Tuning a nanobody against IscX

The starting design is a 126-residue nanobody that sits against an acidic helix and its neighbouring loops on the FeS assembly protein IscX.

Target: MNHFEPPIKWSDHEDIAMALYEKFGDDFSEAKIYRIRFTELLEWVLSLPNFEGTREQSTEGHLEQIQAKWVYEWRDNQ

Starting nanobody: EVQLVESGGGVVQPGGSLRLSCAASGFPLSKYNTYWYRQAAGIERELIASILRSGRIYYVDSVKGRFTISRDNSENTMYLQMNSLRAEDTGLYYCARYVFIAPGRGLPVGVVYLYWGQGTLVTVSS

This is the structural model for those sequences.
């Protein structure tokens, strides 16, 4: 039985961060998450299967929030 | 111990309303994505609404404008207010919680599934 994933947009920072933690798990620690280049993070977000935002809608503010929420997600699962 | 217990189902006339409850124990609802599904006889369970731990809410088109999902974190209970009920809304209604096991703990690929309640029956008939 397949799990349904609702669509997500650039403003859904916590949902994006949860998806990134699901994909990378404990392979990405807090220190490693903070060192990700925003150009890489952008491509990973755009590649999420339920993501409906565009490259042109991205901002550094969105990417900063996603990174911070991803660190929080990693901490909550230790 | 994790439990989800649905209640509030019953028999109602077309056009009527029901409010379903999903009482959770063993975990805080606010920390997980949670869902309402329904199952009519002879078909697979279908998603009808979700409330994500972020607070974001999603409905399938067939219930938009008629159903409202909500969550009371102090009572650890999720609700589904169903208005303007139709015969095709008849079915067994389940709440569900997102379950995720992260890769990197002897598990090379993460595991995702839903934890289900037992269901509550809704019958819409004249």
């Amino acid at each position: 039985m397949n799990h349904f994933e609702p669509p997500i947009k650039w403003s859904d920072h916590e949902d994006i961060a949860m998806a990134l933690y699901e994909k990378f798990g404990d392979d990405f620690s807090e220190a490693k998450i903070y060192r990700i280049r925003f150009t890489e993070l952008l491509e990973w977000v755009l590649s999420l299967p339920n993501f409906e935002g565009t490259r042109e809608q991205s901002t550094e503010g969105h990417l900063e929030q996603i990174q911070a929420k991803w660190v929080y997600e990693w901490r909550d699962n230790q | 111990e994790v439990q989800l217990v649905e209640s509030g189902g019953g028999v109602v006339q077309p056009g009527g309303s029901l409010r379903l409850s999903c009482a959770a124990s063993g975990f805080p609802l606010s920390k997980y994505n949670t869902y309402w599904y329904r199952q009519a006889a002879g078909i697979e369970r279908e998603l009808i609404a979700s409330i994500l731990r972020s607070g974001r809410i999603y409905y399938v088109d067939s219930v938009k404008g008629r159903f409202t999902i909500s969550r009371d974190n102090s009572e650890n209970t999720m609700y589904l207010q169903m208005n303007s009920l139709r015969a095709e809304d008849t079915g067994l209604y389940y709440c569900a919680r997102y379950v995720f096991i992260a890769p990197g703990r002897g598990l090379p690929v993460g595991v995702v599934y839903l934890y289900w309640g037992q269901g509550t029956l809704v019958t819409v008939s004249s």

Numbering is sequential along each chain and follows no antibody scheme. The nanobody's CDR2 loop rests on target P6 and P7 and pairs its arginines with target D12, E14, D15 and E73. CDR3 covers target Y21 and E22 and reaches D26. Every structure and outcome here is computed, and none has been tested experimentally. Each round makes swaps in the parent, the best nanobody so far.

1. Problem: R56 forms salt bridges with target D12 and D15, and L114 touches target H3. Do R56Y and L114Y together improve affinity? Solution: No, predicted affinity drops sharply, and no reliable binding arrangement emerges. Losing a positive charge between two acids is a likely cause, though L114Y may contribute.

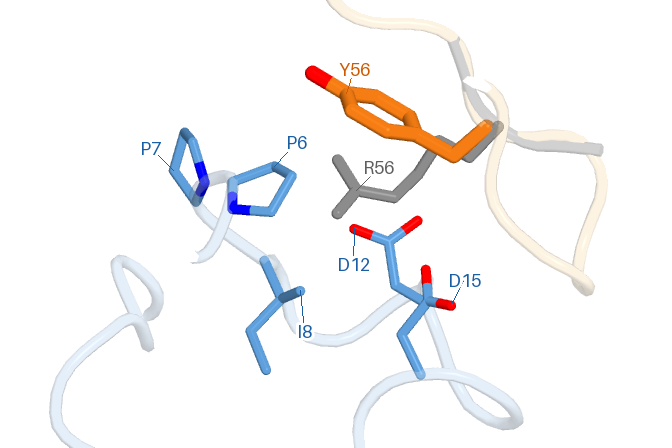
R56Y overlaid on the parent's pose near target P7, D12 and D15, with the old side chain gray, the new one orange and target residues blue. In every panel, a dashed line is a polar contact in that particular model; a bond that most other predictions lack is treated as absent in the text.

2. Problem: P103 rests on target G25 and shares a backbone hydrogen bond with D26. Does the P103A variant lose affinity? Solution: Yes, a large loss is predicted, with no dependable placement on the target. Proline restricts the backbone, so this turn may need stiffening.

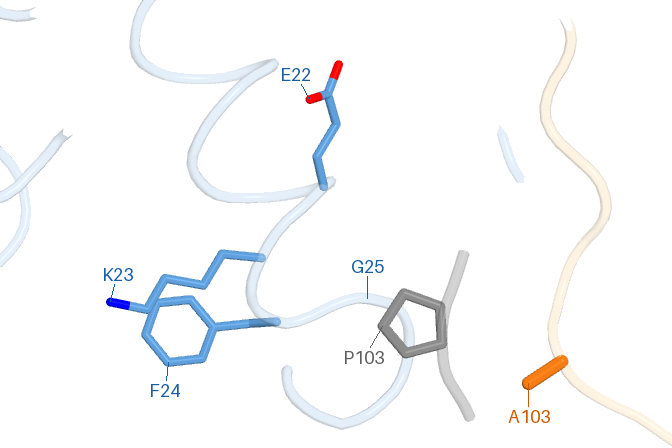
P103A overlaid on the parent's pose beside target E22 through G25.

3. Problem: S50 grazes target P6, while F100 lies against target Y21 and E22. With S50W and F100W, is binding stronger or weaker? Solution: Much weaker, by prediction. The docking becomes uncertain, perhaps because one or both tryptophans are too bulky to fit.

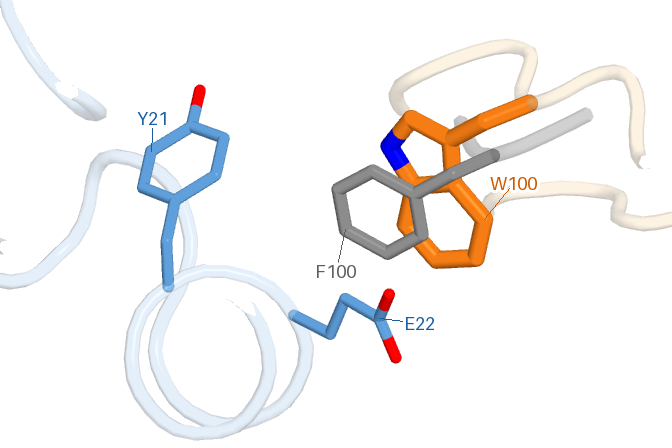
F100W overlaid on the parent's pose at target Y21 and E22.

4. Problem: K31 has no lasting target contact, while Y98 touches target H3 and M18 and hydrogen-bonds to E22. Should we worry about binding with K31S and Y98K? Solution: No, predicted binding improves, and both swaps carry forward. S31 still makes no lasting contact, but K98 touches target F4 and forms salt bridges with E5 and E22. Pairing with both acids plausibly helps, although this round cannot separate the swaps.

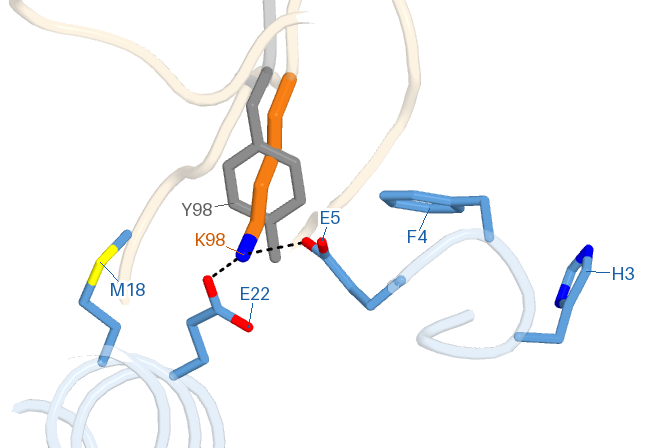
Y98K among target H3, F4, E5, M18 and E22.

5. Problem: A102 touches target Y21, and P103 touches target G25. Imagine the parent with A102P and P103A: how would its affinity compare? Solution: Predicted affinity is higher, making this the new parent. P102 brushes target Y21, G25 and D26, and A103 makes a backbone hydrogen bond with target D26. P103A fares badly alone in round 2, so the neighbouring proline may supply the stiffness it removes.

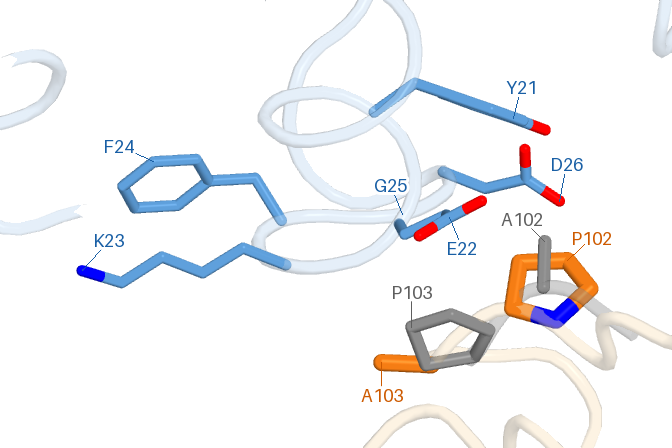
A102P and P103A beside target Y21 through D26.

6. Problem: S54 touches target E14 and hydrogen-bonds to D15. What is the net effect of S54M? Solution: A loss in predicted binding. Methionine still touches target E14 but has no hydroxyl to offer D15. Nanobody R53 also loses its salt bridge to target E14 and its contact with M18, suggesting that the larger side chain disturbs its neighbour.

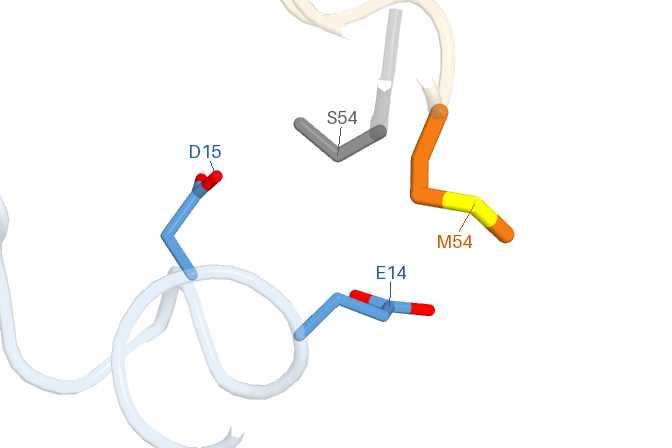
S54M next to target E14 and D15.

7. Problem: L52 sits against target P6, and G110 has no consistent target contact. Do L52I and G110D improve affinity? Solution: No, modelled affinity falls steeply, leaving no trustworthy arrangement to inspect. Isoleucine's branching may fit poorly, or aspartate may strain CDR3 or repel the acidic target.

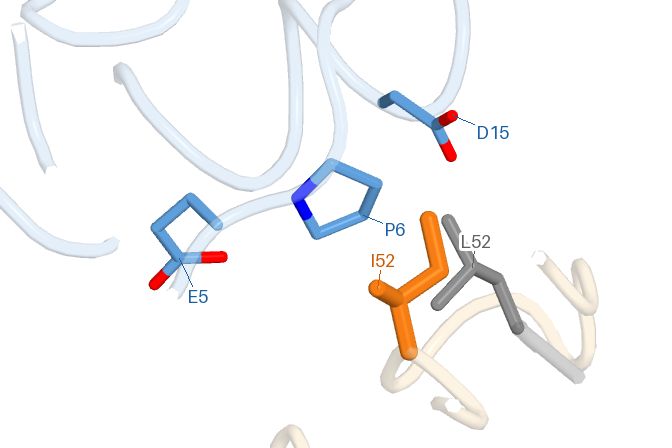
L52I near target E5, P6 and D15.

8. Problem: V112 contacts target F4. Does V112L lose affinity? Solution: No, predicted affinity is about the same, and the parent stays. Leucine contacts target E22 instead, apparently an even trade.

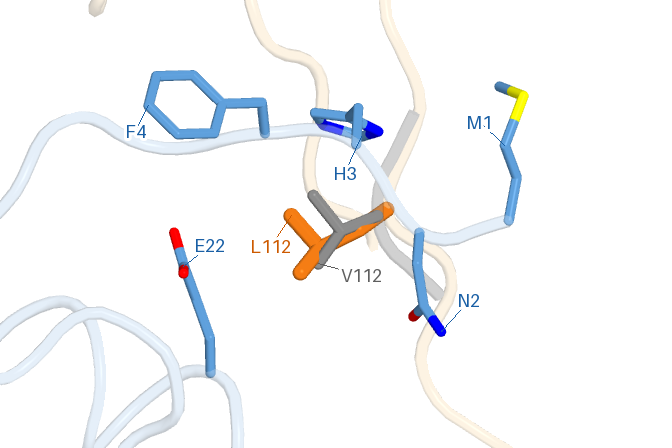
V112L with target M1 through F4 and E22.

9. Problem: Y58 covers target P6 and P7, and A103 hydrogen-bonds to the backbone of target D26. Which word fits binding after Y58N and A103M, stronger or weaker? Solution: Weaker, as modelled. N58 reaches only target P6, while M103 keeps the backbone bond and adds contact with target D27. Losing an aromatic ring against the prolines probably outweighs that addition, though neither swap is tested alone.

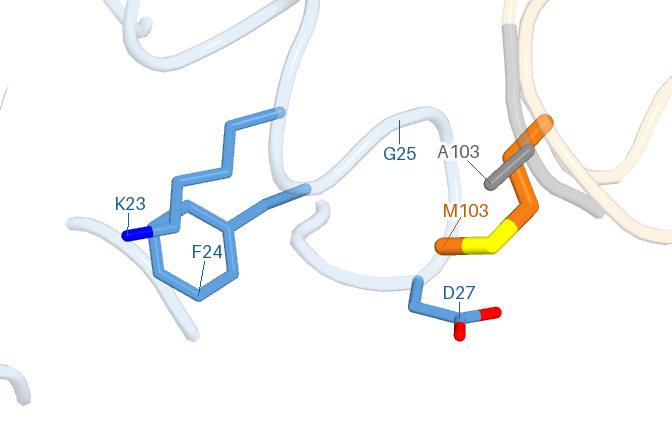
A103M near target K23, F24, G25 and D27.

10. Problem: R56 bridges target D12 and D15 and hydrogen-bonds to the P7 backbone, while F100 meets target Y21 and E22. Are R56G and F100Y cause for concern? Solution: Yes, binding is predicted to worsen greatly, with no convincing docking. As in round 1, removing the arginine is the likelier cause, but the second swap clouds the verdict.

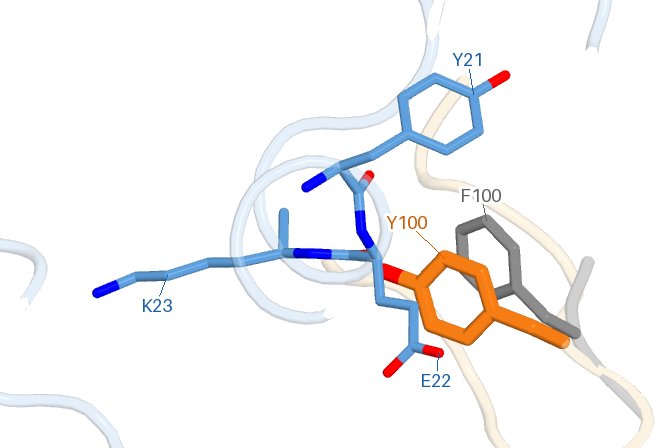
F100Y overlaid on the parent's pose by target Y21, E22 and K23.

11. Problem: K98 touches target F4 and pairs with E5 and E22. How would a version differing only by K98Y compare? Solution: Its predicted affinity is far lower. Tyrosine hydrogen-bonds to target E22 but replaces neither salt bridge, and nanobody Y35 loses contact with target F4. This reversal isolates position 98 and supports lysine as the source of round 4's gain.

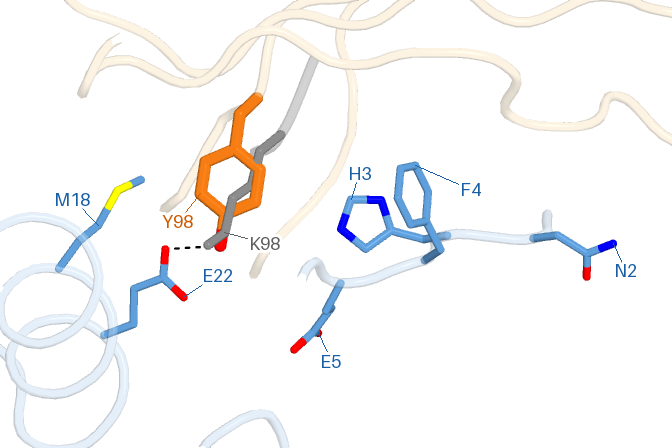
K98Y among target F4, E5, M18 and E22.

12. Problem: Y58 lies on target P6 and P7, while R105 pairs with target D26 and hydrogen-bonds to Y21 and N77. What is the net effect of Y58V and R105L? Solution: A net loss in computed binding. V58 keeps only target P6, and L105 finds no regular partner. Reduced proline coverage, lost polar bonds or both could be responsible.

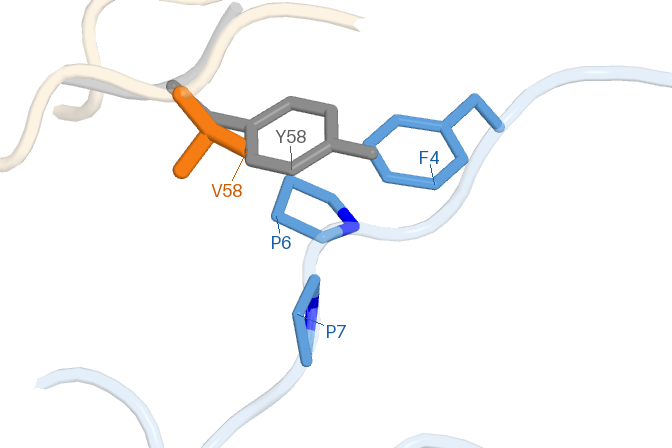
Y58V beside target F4, P6 and P7.

13. Problem: Y35 touches target F4 and hydrogen-bonds to E5. Does Y35N improve affinity? Solution: Yes, predicted affinity improves, and the swap joins the parent. N35 only skims target F4, and nanobody K98 and V112 lose contact with it, but framework L47 now lies against target F4, E5 and P6. The smaller side chain may let this stretch settle onto the framework.

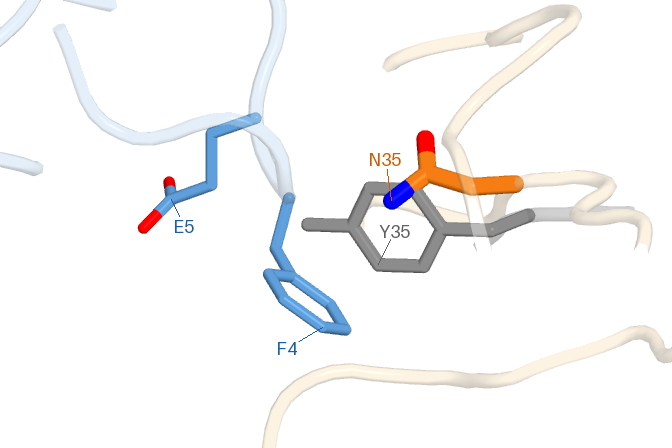
Y35N next to target F4 and E5.

14. Problem: P102 now rests against target Y21. Does P102E lose affinity? Solution: Yes, the predicted loss is large. The nanobody shifts and E102 holds no stable contact, while F100 leaves target Y21 and A103 loses its bond to target D26. Glutamate probably loosens the turn while bringing negative charge toward an acidic surface.

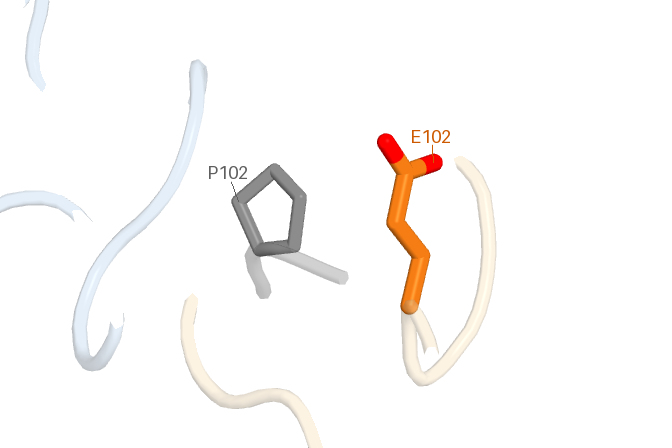
P102E with the parent overlaid on the new pose and no target residue close enough to draw.

15. Problem: S50 lightly touches target P6, and L52 sits snugly against it. Do S50R and L52H make binding stronger or weaker? Solution: Far weaker in the prediction, with no clear placement. Arginine may crowd the site, as tryptophan might in round 3, and polar histidine may suit the proline less than leucine does.

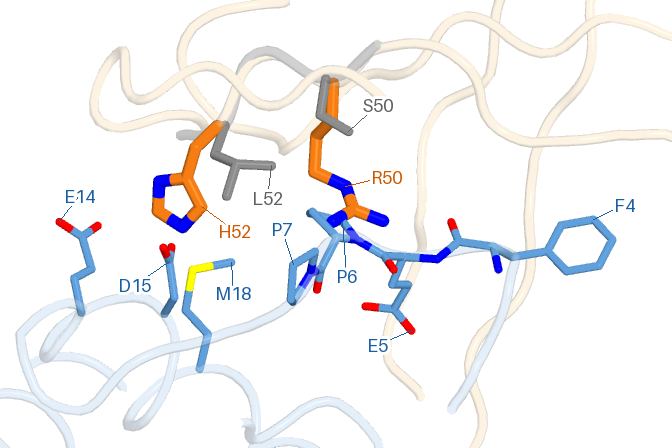
S50R and L52H overlaid on the parent's pose near target P6, D15 and M18.

16. Problem: P108 makes no sustained target contact. Should we worry about P108G? Solution: No, binding is predicted to improve, and the swap is kept. G108 makes no sustained contact either, but nanobody G104 and G106 gain backbone hydrogen bonds to target D26 and D27, respectively. A103 loses its backbone bond, and R105 gives up its bonds to target D26 and N77, simply leaning on D26. Glycine's flexibility may let CDR3 find a better fit.

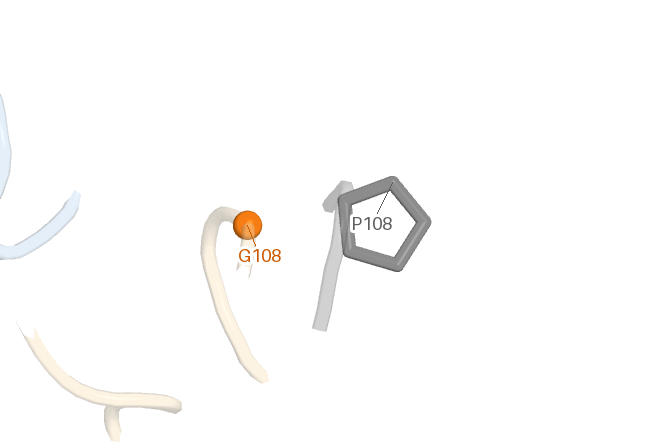
P108G, with no target residue close enough to draw.

17. Problem: L52 contacts target P6. Imagine changing only L52T: how would affinity compare? Solution: It is predicted to be lower, so the parent stays. T52 leaves target P6 and just grazes D15, and L47 loses target F4. Nanobody N33, S50 and R53 gain contacts, but these apparently cannot replace leucine's hydrophobic fit.

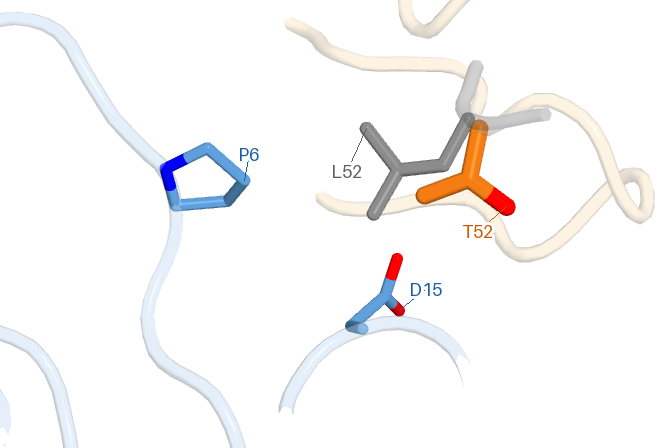
L52T near target P6 and D15.

The best design comes from round 16 and carries K31S, Y35N, Y98K, A102P, P103A and P108G. It is predicted to bind far better than the start, with a confidently modelled interface.

Final nanobody: EVQLVESGGGVVQPGGSLRLSCAASGFPLSSYNTNWYRQAAGIERELIASILRSGRIYYVDSVKGRFTISRDNSENTMYLQMNSLRAEDTGLYYCARKVFIPAGRGLGVGVVYLYWGQGTLVTVSS

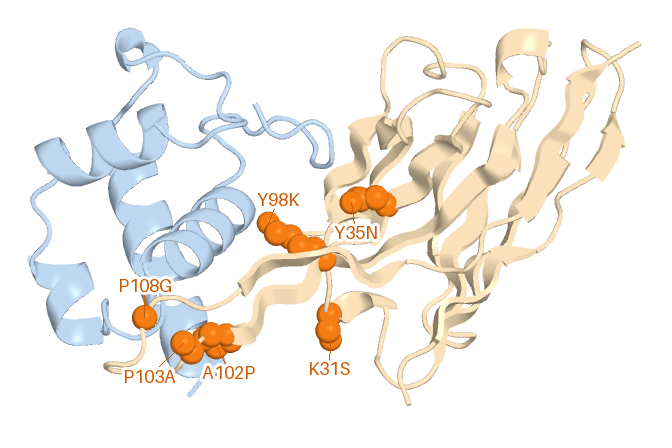
The final complex, with the target pale blue, the nanobody pale orange and side chains that differ from the start as orange spheres.

So what does IscX want from a binder? The predictions favor positive charges placed where they can pair with its acids: R53 with target E14 and E73, R56 with target D12 and D15, and K98 with target E5 and E22. Of these, only K98 is tested alone. A small hydrogen-bonding side chain at 54 suits target D15.

Around those charges, they favor hydrophobic and aromatic cover: L47 along target F4 to P6, L52 on target P6, Y58 across target P6 and P7, and F100 against target Y21 and E22. A smaller residue at 35 seems to help the framework engage. CDR3 does best with proline at 102 and glycine at 108, its backbone bonding to target D26 and D27, while position 112 accepts valine or leucine.

The predictions argue against tyrosine at 98, methionine at 54, threonine at 52 and leaving both 102 and 103 without proline. Bulk at 50 and the removal of R56 or Y58 also look unfavorable, though that evidence comes only from paired swaps.